Q: The target is the pyrin domain-containing protein of Cyclopterus lumpus.

Target sequence: MLVPQLLLETLEDLGDADFTKFKFYLGVKIFADRVPIAKSRLESAHRHDAVSEMMAVHGADGAVAVTVAVLKMMKINSVAEELEKTYTGASYTCNLCCEHCFAEERILIG

Starting minibinder: SSDDSKRRFLLILAIFVIAMKRAENAGGGDDDDSMSDEEIKDYAQALLEKYVSRDEARRIVREADRELS

Computed backbone of the complex, before any changes:
């Protein structure tokens, strides 16, 4: 799955109120020494615009990372964790399987 | 490679998480919600430990802290 598509699907899971909150956090100057996305660019931004801006400013890895971090700040932890797991990929699927297979007492003792 | 992409993601994630938690402390000064700087870095390290070893997570957190300095 392409990163912009993954991010767009994530933001489409947010209701309009949550997306407005997401945009607010995305533009806050908590990154004073890094280039923030301009608040004026975000105010009228649709979900795909926010994805495009995050990709342009932070790159693919950074866009996913900032999305996860903002969702955690908003306490939408289940969506944030799902995005983390999807982006970091098969190792988490393998860990879940291995956790089940080895969950008895000695997880991943090789 | 995908290994480089994963490490880059985790580094950037640590940067954002630490920065946002530090901003919460500065913005409010709330004693109940404030985390010490050590606690913030421990939080970030724990997030990374889901995906990398403890030693690698510690290295990434130190690098993130340097980026924010």
């Amino acid at each position: 799955m392409l990163v912009p598509q993954l991010l767009l699907e994530t933001l489409e899971d947010l209701g309009d109120a949550d997306f407005t909150k997401f945009k607010f956090y995305l533009g806050v100057k908590i990154f004073a020494d890094r280039v923030p996305i301009a608040k004026s660019r975000l105010e009228s931004a649709h979900r795909h615009d926010a994805v495009s801006e995050m990709m342009a400013v932070h790159g693919a890895d950074g866009a996913v990372a900032v999305t996860v971090a903002v969702l955690k700040m908003m306490k939408i932890n289940s969506v944030a964790e799902e995005l983390e797991k999807t982006y970091t990929g098969a190792s988490y699927t393998c860990n879940l399987c291995c956790e089940h297979c080895f969950a008895e007492e000695r997880i991943l003792i090789g | 490679s995908s290994d480089d992409s994963k490490r880059r993601f985790l580094l950037i994630l640590a940067i954002f998480v630490i920065a946002m938690k530090r901003a919460e402390n500065a913005g409010g000064g709330d004693d109940d919600d404030s985390m010490s700087d050590e606690e913030i870095k421990d939080y970030a390290q724990a997030l990374l430990e889901k995906y990398v070893s403890r030693d690698e997570a510690r290295r990434i957190v130190r690098e993130a802290d340097r980026e924010l300095s």

A: All structures and binding effects here are computed, not measured.

Q: The first design puts glutamate in place of the binder's Phe9, leucine in place of Phe16 and arginine in place of Met20. What do those residues touch, and what happens?

A: On the target, Phe9 touches Asp61, Val64, Ala65, Tyr87 and Thr88; Phe16 touches Phe31, His58, Ala65 and Val66; and Met20 touches Ile30, Ala69, Val70 and Met73. Predicted affinity falls sharply, and no reliable pose emerges. Two charges on a largely nonpolar face are a likely cause, though the three effects cannot be separated.

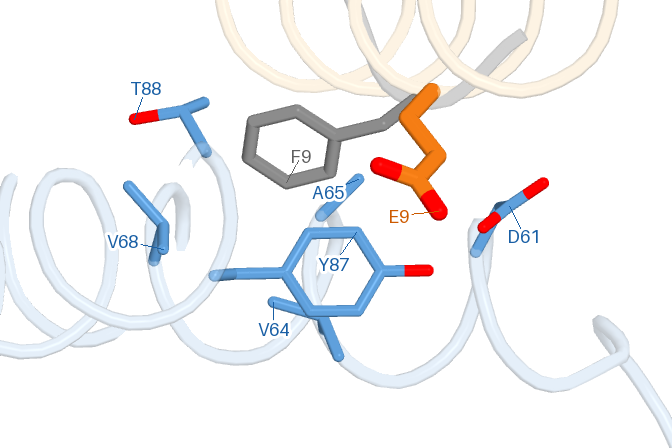
Glutamate (orange) in place of Phe9 (gray), overlaid on the parent's pose near target Asp61, Val64 and Tyr87 (blue). In every panel, a dashed line is a polar contact in that particular model; the text follows the consensus of the predictions, so the two can differ.

Q: What about arginine in place of Tyr43, which only grazes the target's Lys72?

A: It is predicted to be tolerated. Arginine makes no lasting contact, so this position probably contributes little. The starting design remains the parent.

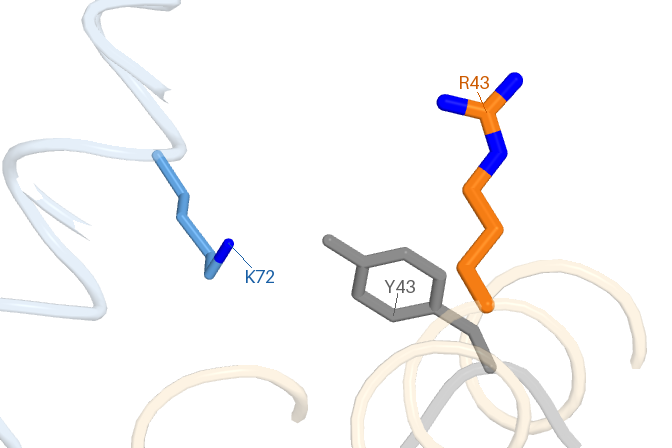
Arginine in place of Tyr43, beside target Lys72.

Q: Next come valine in place of Ile12, methionine in place of Ile15 and glutamate in place of Leu68. Only Ile12 has steady target contacts, with Asp61, Gly62 and Ala65.

A: Computed binding goes down. Val12 loses Asp61, while Met15 and Glu68 both reach the target's Phe31. The shorter valine or a charge beside that ring may be responsible.

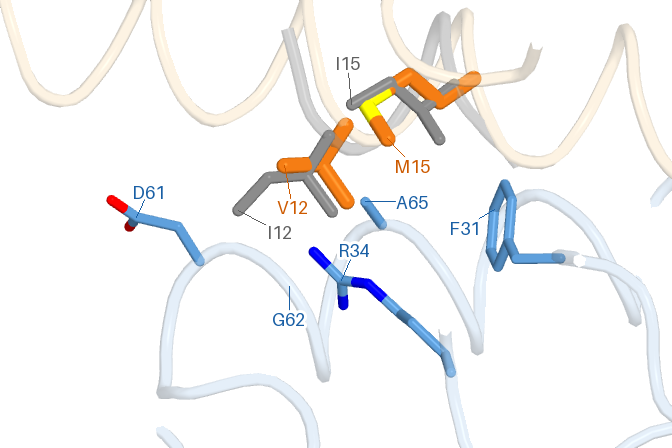
Valine in place of Ile12 and methionine in place of Ile15, near target Phe31, Asp61 and Ala65.

Q: And leucine in place of that same Ile12, alone?

A: Predicted affinity rises, and this design becomes the parent. Leu12 rests against the target's Asp61 without adding a partner, so contacts do not explain the gain. Leucine generally suits a helix better than isoleucine, which may help.

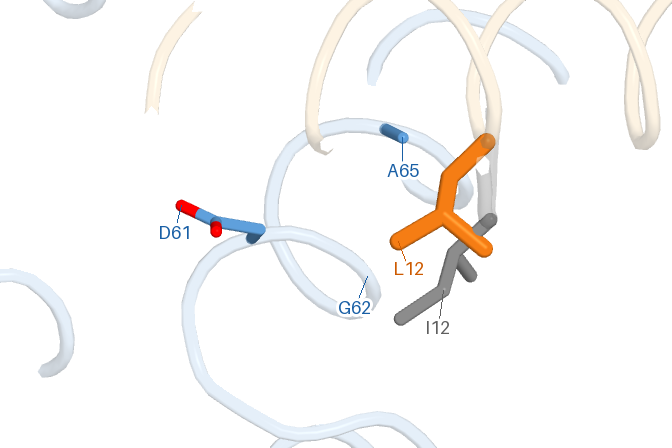
Leucine in place of Ile12, with target Asp61, Gly62 and Ala65.

Q: Leu47, on the binder's second helix, leans on the target's Lys72. How does phenylalanine fare in its place?

A: It is computed to be unfavorable. The ring still touches Lys72, and new contacts appear around the target's Tyr25, Val28 and Ile30, but binder Arg8 and Leu20's predecessor position, Met20, lose packing against Asp61 and Ala69, respectively. The extra bulk may nudge the first helix.

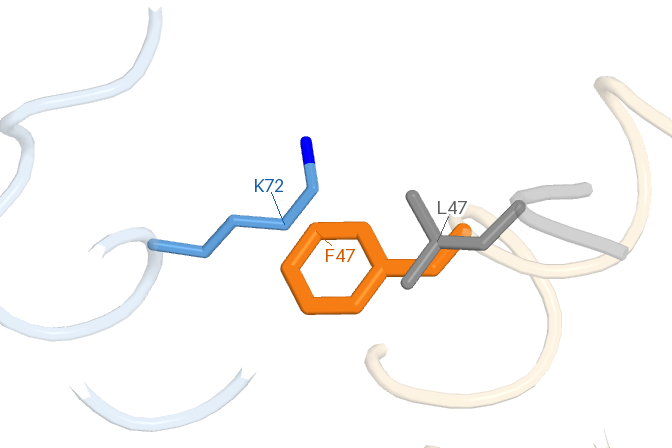
Phenylalanine in place of Leu47, beside target Lys72.

Q: Consider glutamate in place of both Phe16 and Met20, with leucine in place of Val17. Phe16 now touches the target's Ile30, Phe31, His58, Gly62, Ala65 and Val66, Met20 keeps its earlier partners, and Val17 touches Ala69.

A: This is predicted to be severely damaging, with no dependable pose. Burying two carboxylates among nonpolar side chains would probably cost them their water without compensation.

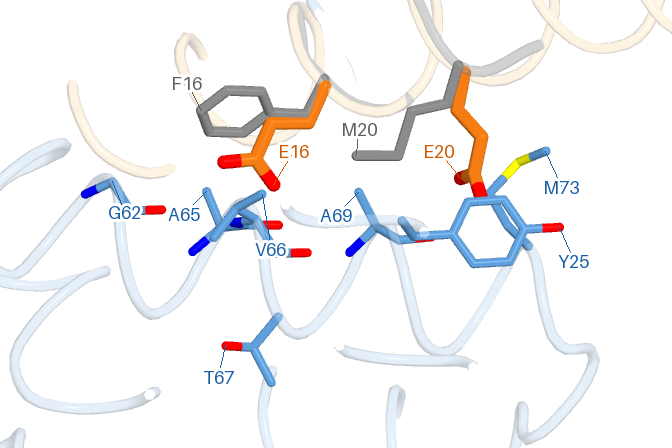
Glutamate in place of Phe16 and Met20, overlaid on the parent's pose near target Ala65, Val66 and Met73.

Q: What if the only replacement is valine in place of Phe16, with those same contacts at stake?

A: Predicted affinity is far lower. Val16 touches the target's Ile30, Val66 and Ala69, but the binder shifts and its Arg8 loses the salt bridge to Asp61. Valine branches close to the backbone, which may seat the helix awkwardly.

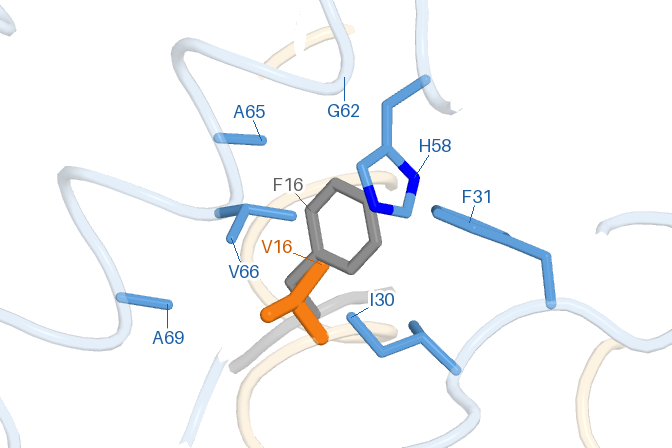
Valine in place of Phe16, among target Ile30, Phe31, Val66 and Ala69.

Q: Lys21 lies against the target's Met73. What does leucine do in its place?

A: Computed binding holds steady, and the parent stays. Leucine keeps that contact, suggesting that a hydrocarbon stretch is enough here.

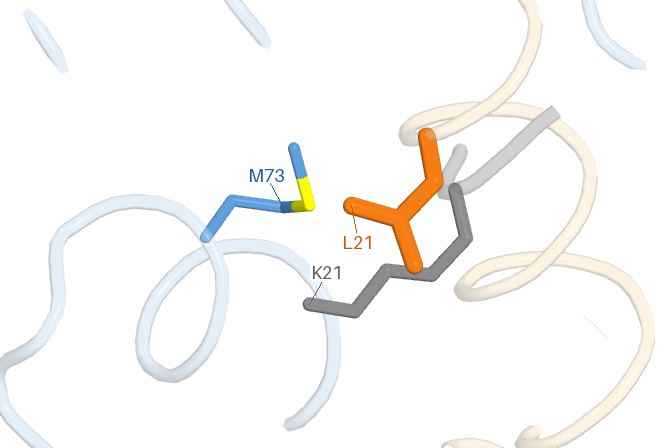
Leucine in place of Lys21, beside target Met73.

Q: Now take glutamine in place of Ala19, leucine in place of Met20 and glycine in place of Asp30. Ala19 touches the target's Ile30, Met20 sits against Ile30, Ala69, Val70 and Met73, and the binder's Asp30 has no steady partner.

A: Predicted affinity is essentially unchanged, so none is kept. Gln19 hydrogen-bonds to the backbone of target Ile30, Leu20 retains methionine's partners, and Gly30 stays clear. Leucine seems an adequate nonpolar substitute.

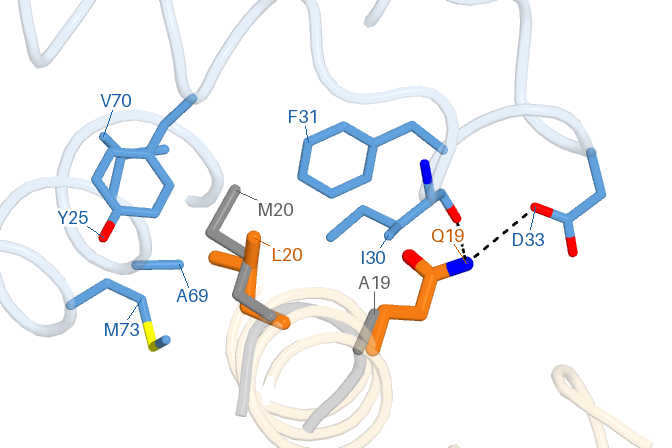
Leucine in place of Met20 and glutamine in place of Ala19, near target Ile30, Ala69 and Met73.

Q: How about asparagine in place of Arg8, isoleucine in place of Leu13 and tyrosine in place of Phe16? Arg8 pairs with the target's Asp61, Leu13 touches Val68 and Ala69, and Phe16 spans the patch from Ile30 to Val66.

A: Predicted affinity falls. Asn8 loses the salt bridge, Ile13 trades Ala69 for Ala65, and Tyr16 hydrogen-bonds to His58 but leaves Phe31. The missing charge pair is one plausible cause among several.

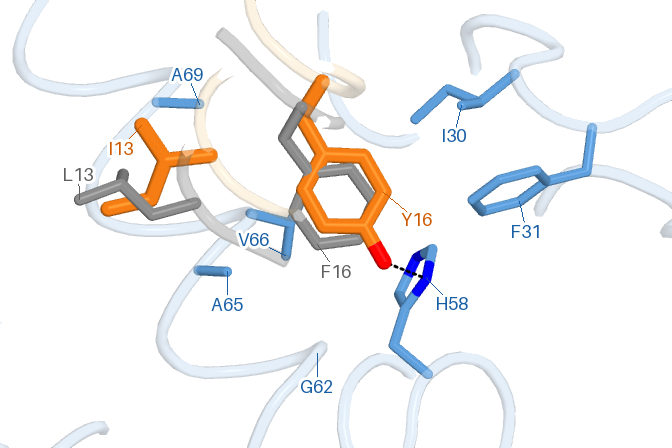
Tyrosine in place of Phe16 and isoleucine in place of Leu13, near target His58, Ala65 and Ala69.

Q: Another design has valine in place of Ile15, lysine in place of Ala19 and arginine in place of Tyr51. In the parent, Ile15 touches the target's Phe31, Ala19 touches Ile30, and Tyr51 lies on Thr88 and hydrogen-bonds to Glu84.

A: The combination is computed to be unfavorable. Arg51 forms salt bridges with Glu81 and Glu84, but Val15, Lys19 and the binder's Phe16 all let go of the target's Ile30–Phe31 loop. Exposed charge pairs may not repay that lost packing.

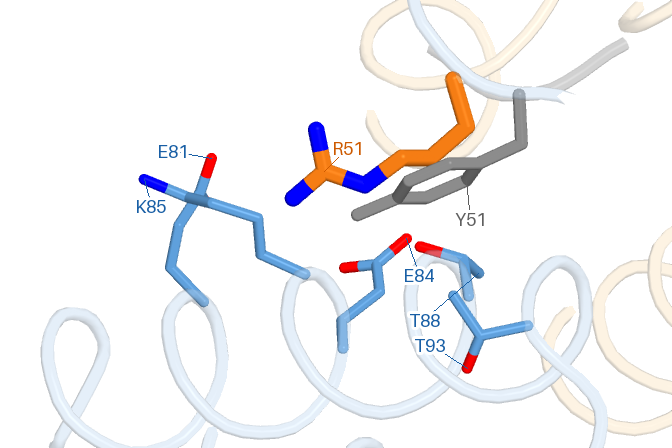
Arginine in place of Tyr51, with target Glu81, Glu84 and Lys85.

Q: Suppose aspartate goes in place of Ser5, which brushes the target's Asp61 and Tyr87, with glutamate in place of Phe16 and Met20 on the nonpolar patch.

A: Computed binding goes down steeply, and the binder finds no convincing position. The glutamate pair is again the likely problem, obscuring any effect of Asp5.

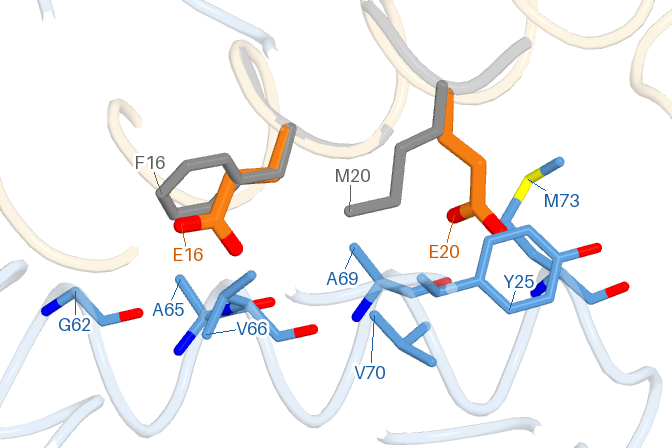
Glutamate in place of Phe16 and Met20, overlaid on the parent's pose near target Val66, Val70 and Met73.

Q: What about serine in place of Ala19, next to the target's Ile30?

A: It is predicted to be tolerated, leaving the parent as it is. Ser19 hydrogen-bonds to the Ile30 backbone and touches Phe31. That bond may merely replace one with water.

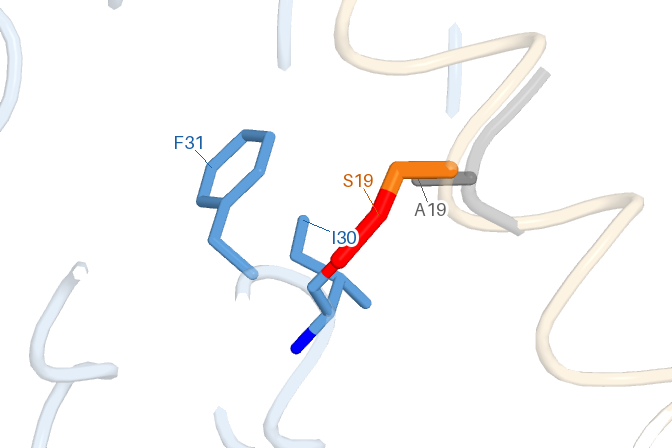
Serine in place of Ala19, with target Ile30 and Phe31.

Q: And tryptophan in place of Leu12, which rests on the target's Asp61, together with glutamate in place of Phe16 and Met20 on that same patch?

A: Predicted affinity is much lower, with no trustworthy pose. Every design carrying both glutamates behaves this way, so little can be learned about tryptophan.

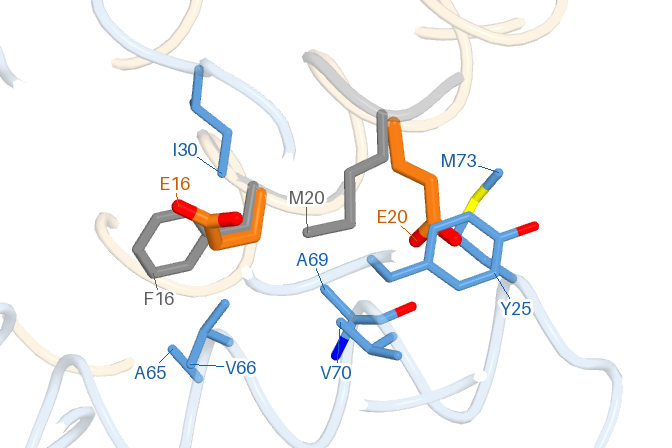
Glutamate in place of Phe16 and Met20, overlaid on the parent's pose near target Ile30, Ala65 and Ala69.

Q: Next are glutamine in place of Ala19, leucine in place of Met20 and leucine in place of Ala23. The first two residues share the target's Ile30, Met20 also meets Ala69, Val70 and Met73, and Ala23 has no steady contact.

A: This is predicted to be advantageous, and it becomes the parent. Gln19 packs against Ile30 and hydrogen-bonds to its backbone, Leu20 adds Val28, and Leu23 skims Val28 and Lys29. The first two replacements were neutral alongside Gly30, so Leu23 may help them cover the target's loop, though it is never tested alone.

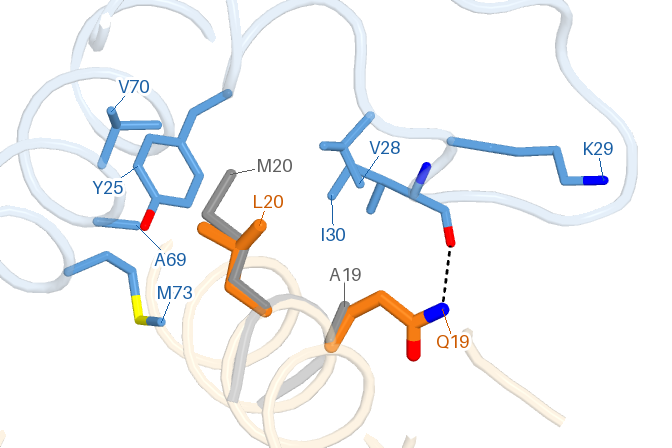
Leucine in place of Met20 and glutamine in place of Ala19, near target Val28, Ile30 and Met73.

Q: Phe16 still touches the target's Ile30, Phe31, His58, Gly62, Ala65 and Val66. What happens with alanine in its place?

A: Predicted affinity stays about level, and the parent is retained. Ala16 only grazes the target, but binder Leu12 gains Phe31 and Lys50 pairs with Glu84, while Gln19 loses its bond to Ile30. The ring is apparently dispensable here. Unlike valine, tried in an earlier parent, alanine is unbranched and favors helices, which may let its neighbors compensate.

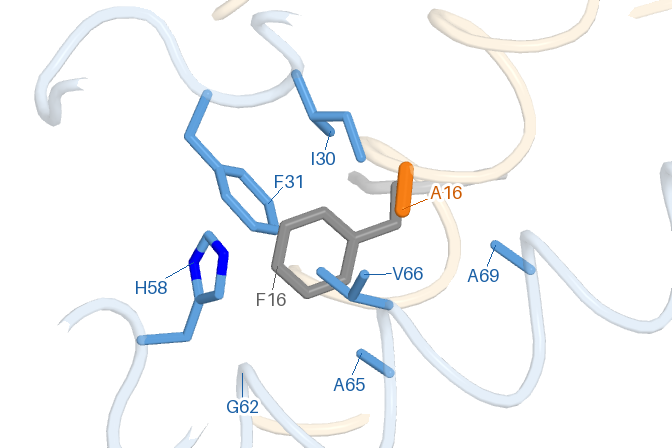
Alanine in place of Phe16, among target Ile30, Phe31, Ala65 and Ala69.

Q: What of valine in place of Arg8, leucine in place of Gln19 and arginine in place of Leu47? Their present target partners are Asp61, Ile30 and Lys72, respectively.

A: Predicted affinity falls a long way, and the pose moves. Val8 touches Asp61 without a salt bridge, and Leu19 touches Ile30 and Phe31 without a hydrogen bond. Arg47 pairs with Glu81 and Glu84 but sits near the like-charged Lys72. Binder residues 15, 16 and 20 lose contacts with the target's loop, so the new charge pairs may draw the binder out of position.

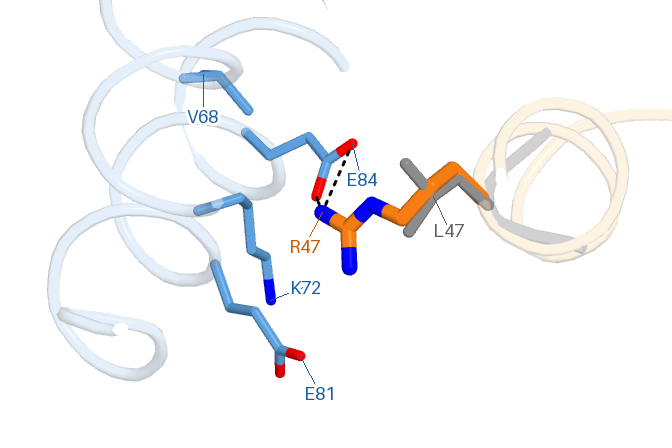
Arginine in place of Leu47, with the parent overlaid on the new pose, near target Lys72, Glu81 and Glu84.

Q: The binder's Asp31 lies in a loop without steady target contact. Does glycine in its place matter?

A: Computed binding hardly moves, and it is not kept. Glycine also stays off the target, which probably explains the indifference.

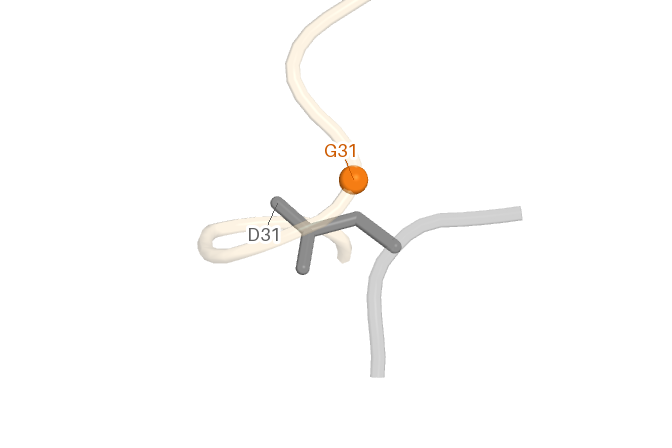
Glycine in place of Asp31, with no target residue close enough to draw.

Q: Then there are serine in place of Leu11, alanine in place of Phe16 and glutamine in place of Ser69. Only Phe16 has steady contacts, across the target's patch from Ile30 to Val66.

A: Predicted affinity is higher, and all three are kept. Ser11 and Gln69 stay off the target, and Ala16 touches it lightly. Binder Leu12 gains Phe31, Lys50 pairs with Glu84, and Gln19 moves its backbone bond from Ile30 to Lys29. Alanine alone was neutral with several of the same changes, so contacts do not clearly explain the gain.

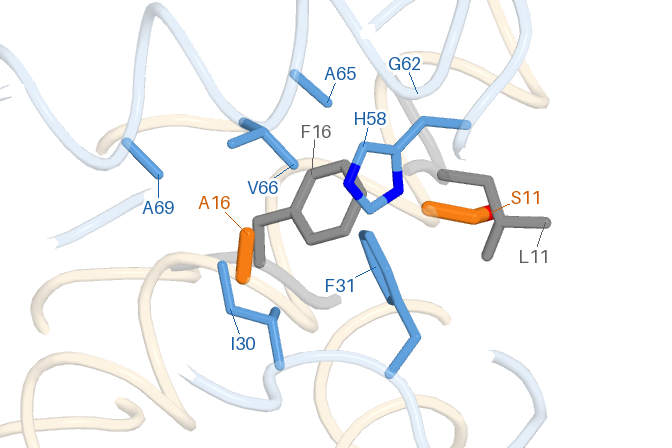
Alanine in place of Phe16 and serine in place of Leu11, near target Ile30, Phe31 and Ala65.

Q: Which design is best overall?

A: That last one, with a confidently modelled interface and predicted affinity far above the start. It carries Ser11, Leu12, Ala16, Gln19, Leu20, Leu23 and Gln69.

Final sequence: SSDDSKRRFLSLLAIAVIQLKRLENAGGGDDDDSMSDEEIKDYAQALLEKYVSRDEARRIVREADRELQ

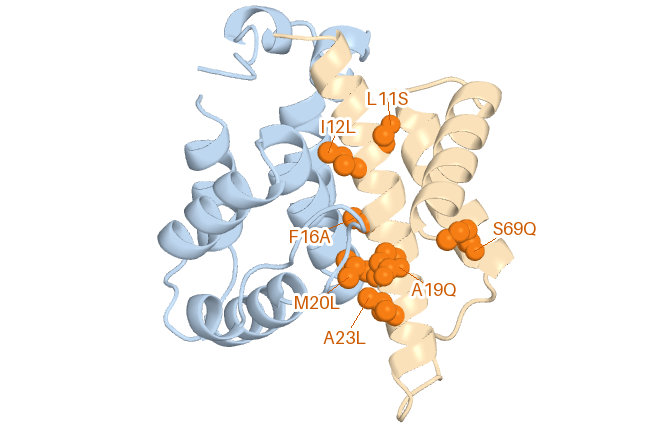
The final complex, with the target pale blue, the binder pale orange and side chains that differ from the start as orange spheres.

Q: What does this target want from a binder?

A: The predictions favor a largely nonpolar helix face. Binder Phe9, Leu13 and Val17 cover the target from Val64 to Ala69, Leu12 and Ile15 meet Phe31, and Leu20 lies among Val28, Ile30, Ala69, Val70 and Met73. Leucine is preferred to isoleucine at 12, and alanine or phenylalanine can serve at 16. Gln19 and Leu23 are favored together with Leu20.

Around that core, the favored design pairs Arg8 with the target's Asp61, sets Leu47 against Lys72, and directs Lys50 and Tyr51 toward Glu84. Binder positions 21, 31 and 43 appear permissive. The predictions argue against valine at 16, phenylalanine at 47 and, from combined replacements only, charges at 16 and 20, losing Arg8, or trading loop packing for extra salt bridges.